Designing a small binder for a Fructobacillus DUF722 protein

A tryptophan sits on a helix of the target, a DUF722 domain-containing protein from Fructobacillus, offering its broad ring to a binding partner. From there the site runs past glutamine and threonine side chains to a pair of glutamates. A helical minibinder of 65 residues lies across this surface. Every structure and binding effect described here is computed, not measured.

The target sequence is: MADEIDRYFKACISGKIDALIKCRIKKLEEDTGSADENYGGGRVQNVNVAKNGIENRIIKKTDDWNIAQWNKDKWNVEQFMLTLTQHERQLILMRYRRKPYSWDKVAKELYKSKRQCYNDLKRIKQEFSEGAYWDPSFLWKTL

The starting binder is: SELEEVLAEYEAFVAEMRRRGVPIGDQADGMLELLIMAAQDPDKAEDLLAGVRSAMRRIRKRADQ

Computed backbone of the complex, before any changes:
Amino acid sequence: MADEIDRYFKACISGKIDALIKCRIKKLEEDTGSADENYGGGRVQNVNVAKNGIENRIIKKTDDWNIAQWNKDKWNVEQFMLTLTQHERQLILMRYRRKPYSWDKVAKELYKSKRQCYNDLKRIKQEFSEGAYWDPSFLWKTL
Amino acid sequence: SELEEVLAEYEAFVAEMRRRGVPIGDQADGMLELLIMAAQDPDKAEDLLAGVRSAMRRIRKRADQ
Repeated sequence: MADEIDRYFKACISGKIDALIKCRIKKLEEDTGSADENYGGGRVQNVNVAKNGIENRIIKKTDDWNIAQWNKDKWNVEQFMLTLTQHERQLILMRYRRKPYSWDKVAKELYKSKRQCYNDLKRIKQEFSEGAYWDPSFLWKTL
Repeated sequence: SELEEVLAEYEAFVAEMRRRGVPIGDQADGMLELLIMAAQDPDKAEDLLAGVRSAMRRIRKRADQ
């Protein structure tokens, strides 16, 4: 089973969190839109109701706890990656993209042995877990 | 302020790494970007500054090995 840091990096880097946020926004919009469809009244009232419905959808999305937590997770990984070497950033992006590069391809691109690349990633994950960005509660909130 | 404290720590750290011959160009650039963000966004500053301190500890630990 992949360890919790692998899941966290994969979710944040592969686009999975972006997809979760998109689906959550769509669900929130459907709930608000359903409430709007039964309103009747004059032209002025219909305009005001539609405007309030749009504002409610915007407010609901910006206040949503799941979206806030997923954006925080993405930000935690992005901040950490800014403090790595370019070589280390490349390693992480290759391994945690949607279709990960094989260790053979990673080793070729980075001009290192597969063992060195694996050990480098292991060290980076350990450092992430020890750093200011690590909070075990974040893992419970990701996928 | 905490921003001024961490900025002073960063400057001393960069000077230390240069003196020791430790190449940190990419990492120094990244930490400086985090410091600029901390100056611009008070709501995120505490987390960003903690991140810069953590990165300096991590880099120094590697250099000491």

Each mutant is made from the best design so far, called the parent sequence, and compared with it. Changes are always in the binder, and the residues they contact belong to the target.

What happens on changing aspartate 26 to alanine? In the binder's second helix, Asp26 rests against the target's Thr85 and Gln86 and hydrogen bonds to the Gln86 backbone. The mutant is predicted to bind worse. Alanine only grazes Leu82 and Gln86, and the lost hydrogen bond and packing probably explain the decline.

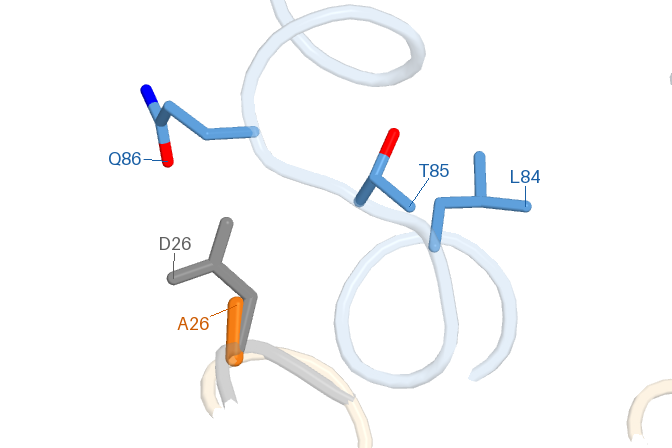
Aspartate 26 (gray) to alanine (orange), with the target's Leu84, Thr85 and Gln86 in blue. The close-ups each come from a single predicted structure, whose polar contacts are dashed; the discussion ignores those that don't recur across predictions.

How does arginine 58 to serine fare? From the third helix, Arg58 touches Thr83 and Glu127, hydrogen bonding to the threonine's side chain and backbone and forming a salt bridge with the glutamate. The predicted loss is large, and no reliable bound arrangement emerges. Serine is uncharged and presumably too short to span those partners.

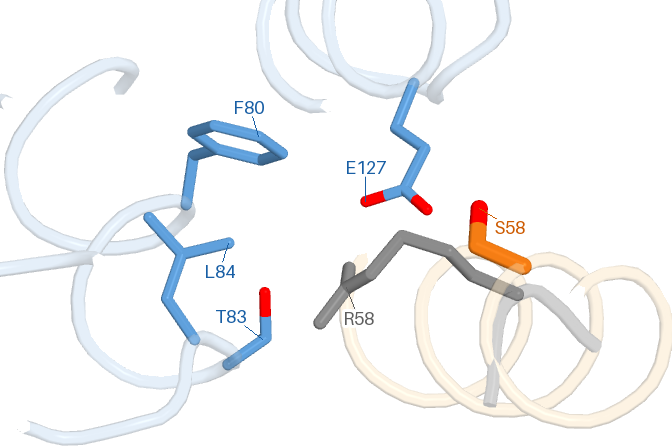
Arginine 58 to serine, beside the target's Phe80, Thr83, Leu84 and Glu127.

What about leucine 48 to glutamine, alanine 55 to threonine and arginine 62 to asparagine together? Along the third helix, Leu48 contacts Trp75 and Gln79, Ala55 meets Thr83, and Arg62 forms salt bridges with Glu88 and Glu127 while lying against Arg123. The modelled interaction gets much weaker, leaving the binder's placement uncertain. Lost charge pairing may contribute, but the three effects cannot be separated.

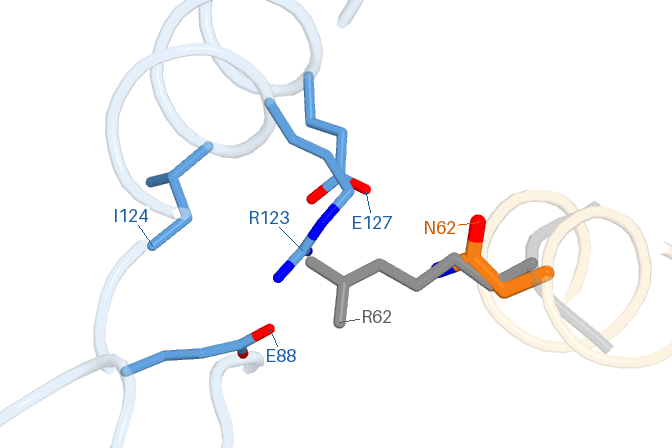
Arginine 62 to asparagine, among the target's Glu88, Arg123, Ile124 and Glu127.

What comes of combining aspartate 26 to leucine, arginine 58 to serine and arginine 62 to tryptophan? The original residues make polar links to Gln86, Thr83 and both glutamates. This set is predicted to be very damaging, with no dependable complex. The serine change was costly alone, so little can be concluded about the other two.

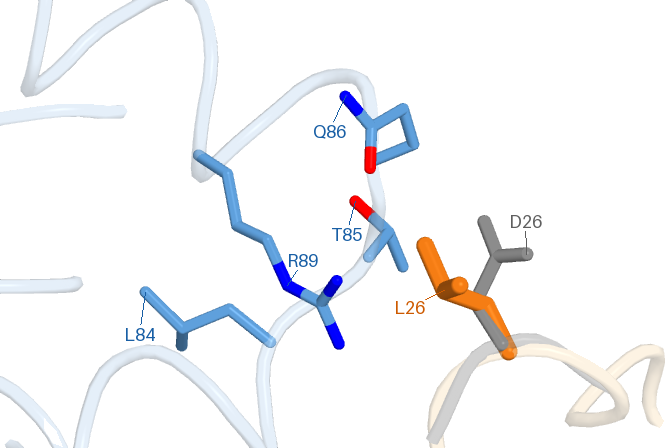
Aspartate 26 to leucine, overlaid on the earlier complex near the target's Thr85, Gln86 and Arg89.

How does the binder respond to changing aspartate 26 to proline? The aspartate sits against Thr85 and Gln86, bonded to the latter's backbone. The result is a predicted loss. Proline keeps contact with Gln86 but, like alanine, gives up Thr85 and the hydrogen bond, suggesting that touching Gln86 is not enough.

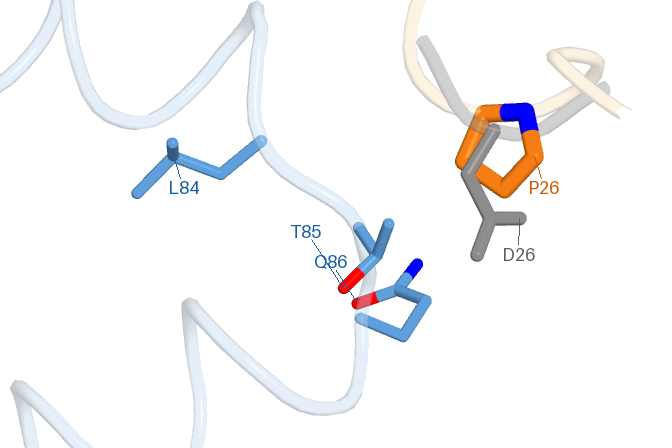
Aspartate 26 to proline, next to the target's Leu84, Thr85 and Gln86.

What does arginine 62 to glutamine do alone? Arg62 pairs with Glu88 and Glu127 but also lies close to the target's positively charged Arg123. The mutant is predicted to bind far worse and cannot be placed with confidence. A neutral side chain removes attraction and repulsion alike, and the attraction appears to matter more.

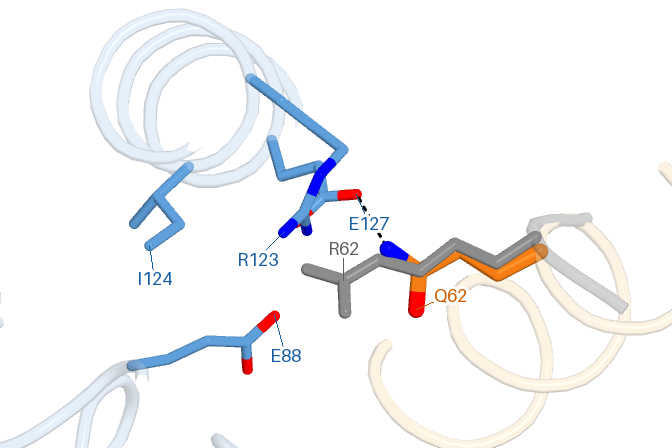
Arginine 62 to glutamine, with the target's Glu88, Arg123, Ile124 and Glu127.

What follows from methionine 37 to glutamate, lysine 44 to glutamine and arginine 62 to methionine? Met37 leans on Trp75, Lys44 brushes the same residue, and Arg62 holds the glutamate pair. A large predicted loss follows, without a trustworthy binding position. Methionine is long but cannot form salt bridges, a plausible cause, although the changes near Trp75 may also count.

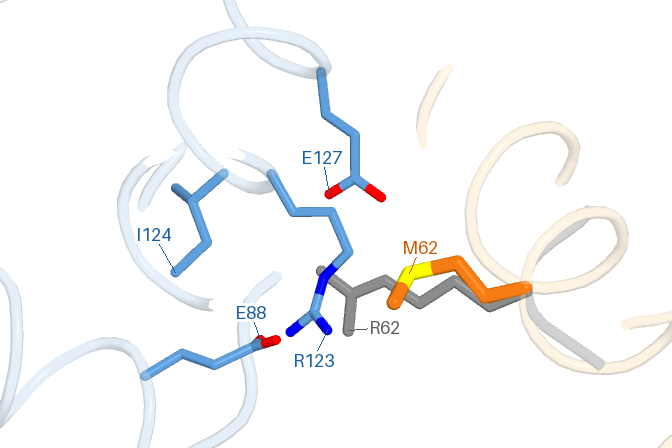
Arginine 62 to methionine, superimposed on the earlier complex by the target's Glu88, Arg123 and Glu127.

What happens with glycine 51 to phenylalanine? Gly51, in the third helix, has no side chain and makes only glancing contact with Tyr133. The change is predicted to be advantageous, and this mutant becomes the parent sequence. The new ring nestles against Trp75, Asn76, Gln79, Ala132 and Tyr133, while the binder's Asp47 gains contact with Trp75. Phenylalanine probably fills vacant space between the target's helix and loop, burying nonpolar surface among aromatic neighbours.

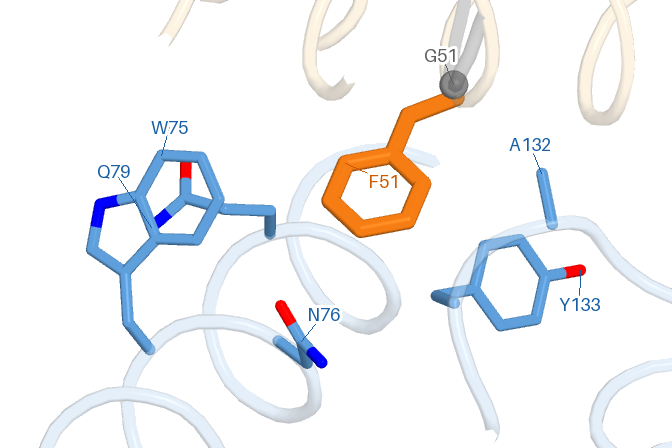
Glycine 51 to phenylalanine, amid the target's Trp75, Asn76, Gln79, Ala132 and Tyr133.

How do leucine 34 to histidine, methionine 37 to isoleucine and arginine 58 to tyrosine affect this parent? On the second helix, Leu34 now contacts Gln79 and Met37 just reaches it, while Arg58 still links Thr83 and Glu127. The modelled interaction gets far weaker, and its geometry is unresolved. Tyrosine cannot replace arginine's charge, though the other changes may share the blame.

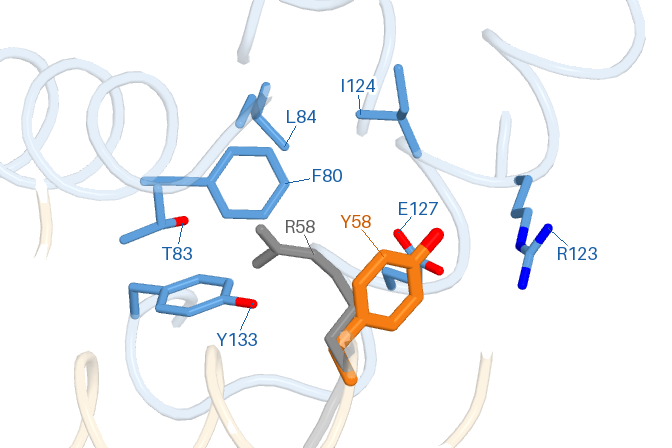
Arginine 58 to tyrosine, overlaid on the earlier complex with the target's Phe80, Thr83 and Glu127.

What is the effect of glutamine 27 to arginine? Gln27, in the second helix, lies along Thr83, Leu84 and Thr85. The change is predicted to be strongly damaging. Arginine retains only the Thr85 contact, so the longer, charged side chain seems to fit poorly where the target's helix turns into a loop.

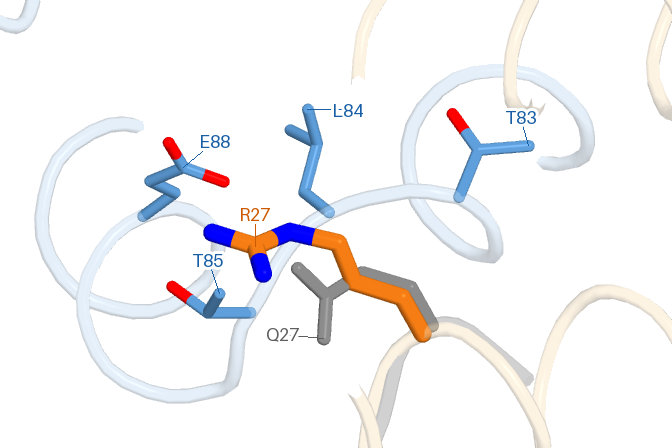
Glutamine 27 to arginine, alongside the target's Thr83, Leu84, Thr85 and Glu88.

What about alanine 12 to glutamate, aspartate 47 to glutamine and serine 54 to glutamine? Ala12, in the first helix, has no lasting target contact. Asp47 forms a salt bridge with Lys72 and touches Trp75, and Ser54 skims Gly131 and Tyr133. The set is predicted to be tolerated, with binding about unchanged, and the parent sequence stays. Gln47 keeps Trp75 and trades the salt bridge for a hydrogen bond to Asn76, while Gln54 settles against Gly131. These gains and losses may cancel.

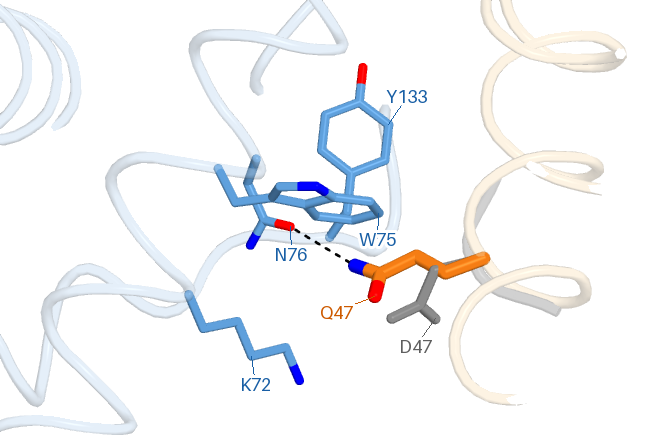
Aspartate 47 to glutamine, near the target's Lys72, Trp75, Asn76 and Tyr133.

Where do aspartate 26 to alanine, leucine 34 to alanine and arginine 62 to methionine lead? Asp26 engages Thr85 and the Gln86 backbone, Leu34 meets Gln79, and Arg62 pairs with both glutamates. The mutant is predicted to bind much worse, with no clear docking position. Removing a hydrogen bond, nonpolar bulk and a charge probably weakens several parts of the interface at once.

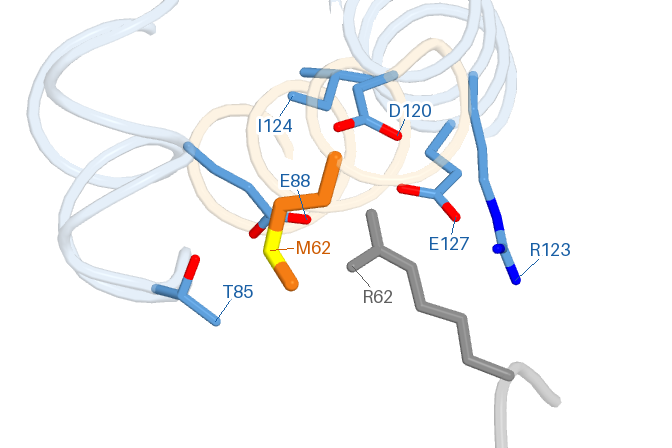
Arginine 62 to methionine, placed on the earlier complex beside the target's Glu88, Arg123 and Glu127.

How does phenylalanine 51 to tyrosine turn out? Phe51 is surrounded by Trp75, Asn76, Gln79, Ala132 and Tyr133. Adding a hydroxyl brings a large predicted loss. Tyrosine hydrogen bonds to Asn76 and still touches Gln79, but loses the packing with Trp75, Ala132 and Tyr133. Other contacts shift too: the binder's Arg58 gains Phe80 but loses its bond to the Thr83 backbone, and its Asp47 loses the Lys72 salt bridge. Accommodating the hydroxyl may displace the ring and disturb the wider fit.

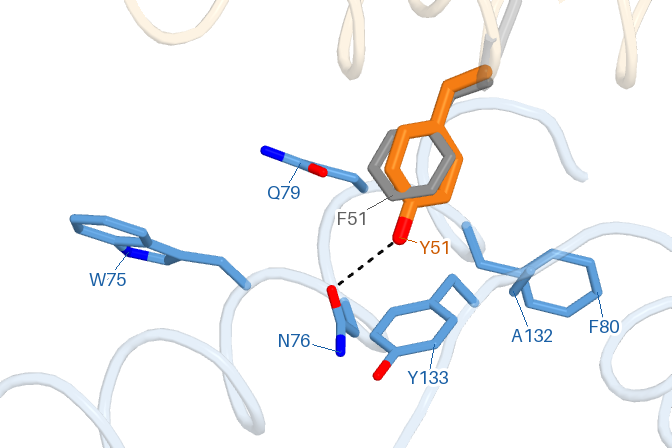
Phenylalanine 51 to tyrosine, with the target's Trp75, Asn76, Gln79 and Tyr133.

What results from glutamine 27 to serine, methionine 31 to leucine and leucine 48 to valine? Gln27 covers Thr83 through Thr85, Met31 lightly touches Thr83, and Leu48 rests on Trp75 and Gln79. The modelled interaction becomes much weaker, and no convincing complex forms. Shorter side chains at 27 and 48 may leave gaps, though neither change is tested alone.

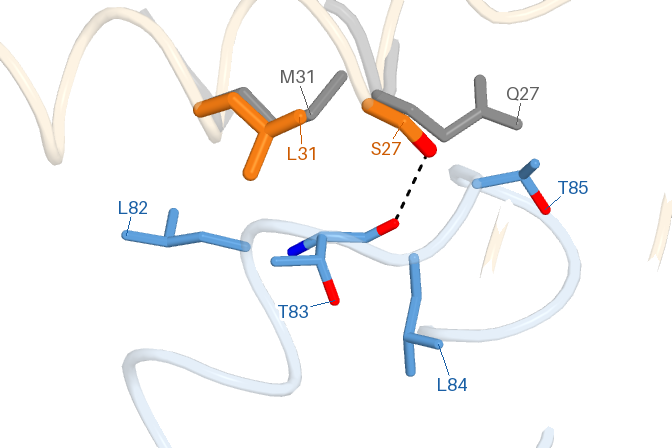
Glutamine 27 to serine and methionine 31 to leucine, by the target's Leu82, Thr83, Leu84 and Thr85.

How does a mutant with leucine 34 to aspartate, arginine 58 to asparagine and arginine 62 to valine compare? Leu34 contacts Gln79, and the arginines between them engage Thr83, Glu88 and Glu127. It is predicted to bind far worse, in no well-defined orientation. Losing both positive charges opposite the glutamates is a likely reason, consistent with the single changes at those positions.

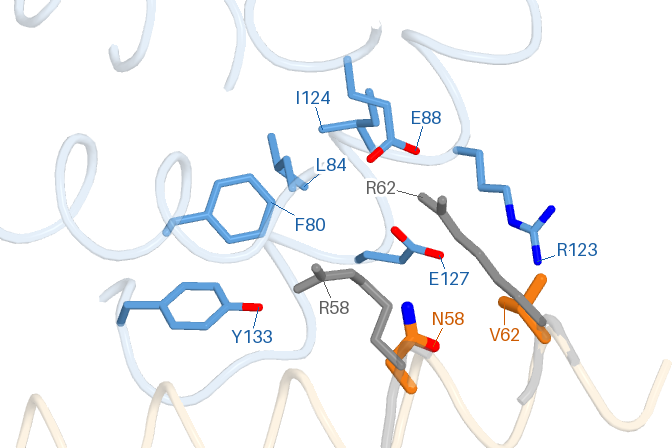
Arginine 58 to asparagine and arginine 62 to valine, overlaid on the earlier complex near the target's Glu88, Arg123 and Glu127.

What do phenylalanine 51 to leucine, alanine 55 to glutamate and arginine 62 to alanine do together? Phe51 reaches from Trp75 to Tyr133, Ala55 sits against Thr83, and Arg62 bridges the glutamates. The combination is predicted to be severely damaging, and its contacts cannot be read reliably. It removes an aromatic ring and makes the binder more negative near an acidic patch, either of which could hurt.

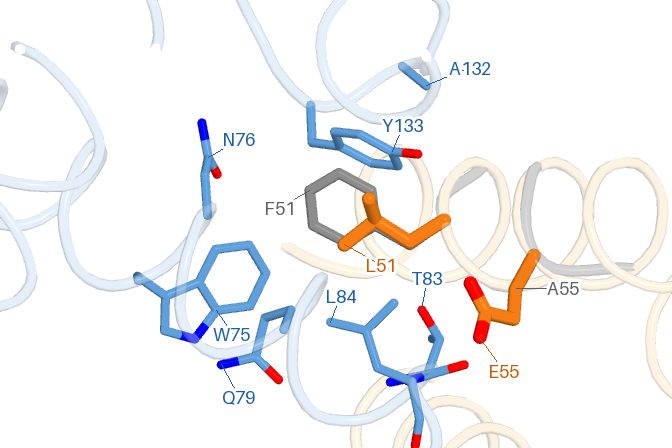
Phenylalanine 51 to leucine and alanine 55 to glutamate, superimposed on the earlier complex with the target's Trp75, Gln79, Thr83 and Tyr133.

What about leucine 3 to isoleucine, aspartate 43 to glutamate and serine 54 to asparagine? Leu3 in the first helix and Asp43 in the third have no persistent target contact, and Ser54 grazes Gly131 and Tyr133. This mutant is predicted to bind better and becomes the parent sequence. Asn54 grazes the same pair and the other two still lack steady partners, so the contacts do not explain the gain.

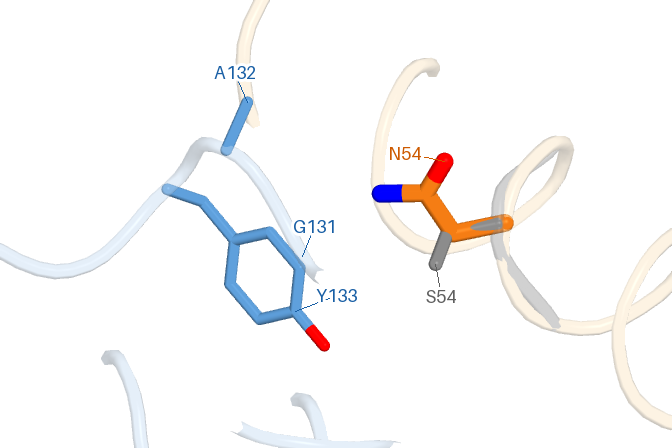
Serine 54 to asparagine, beside the target's Gly131, Ala132 and Tyr133.

What happens on changing isoleucine 24 to proline? Ile24 lies in a binder loop and does not consistently touch the target. The modelled interaction gets weaker. Proline makes no steady contact either, although the binder's Gln27 gains a hydrogen bond to the target's Thr83 backbone. That does not account for a loss, but proline may restrict the loop unfavorably.

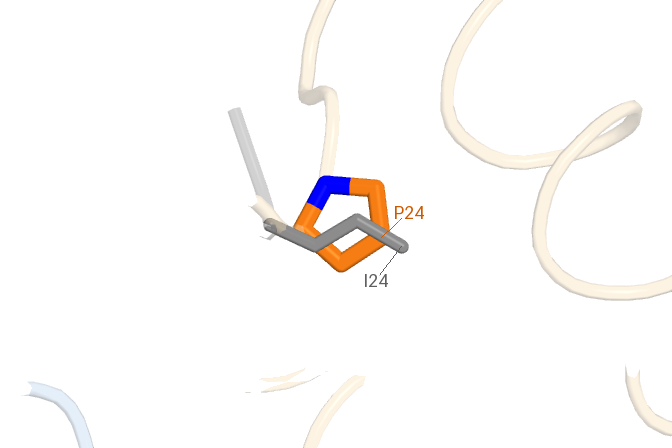
Isoleucine 24 to proline, with no target residue near enough to show.

The best design overall carries glycine 51 to phenylalanine, leucine 3 to isoleucine, aspartate 43 to glutamate and serine 54 to asparagine, and it is predicted to bind far better than the starting binder.

Its sequence is: SEIEEVLAEYEAFVAEMRRRGVPIGDQADGMLELLIMAAQDPEKAEDLLAFVRNAMRRIRKRADQ

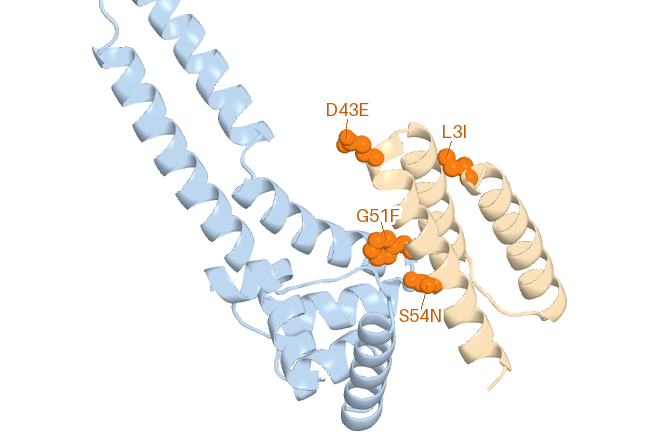
The whole final complex, with the target pale blue, the binder pale orange and side chains that differ from the start as orange spheres.

For this target, the predictions favor a binder that combines aromatic packing with well-placed positive charge. Phenylalanine at binder position 51 fits among the target's Trp75, Asn76, Gln79, Phe80 and Tyr133. Arginines at 58 and 62 supply the reach and charge to engage Thr83, Glu88 and Glu127. On the second helix, aspartate at 26 bonds to the Gln86 backbone, and glutamine at 27 fits along Thr83 to Thr85.

The binder's Leu34, Leu48 and Ala55 add nonpolar packing, though they are only changed in groups and their individual importance is uncertain. Positions 47 and 54 appear to accept some other polar side chains. The predictions argue against tyrosine at 51, arginine at 27, alanine or proline at 26, proline at 24, and replacing either Arg58 or Arg62 with a neutral residue.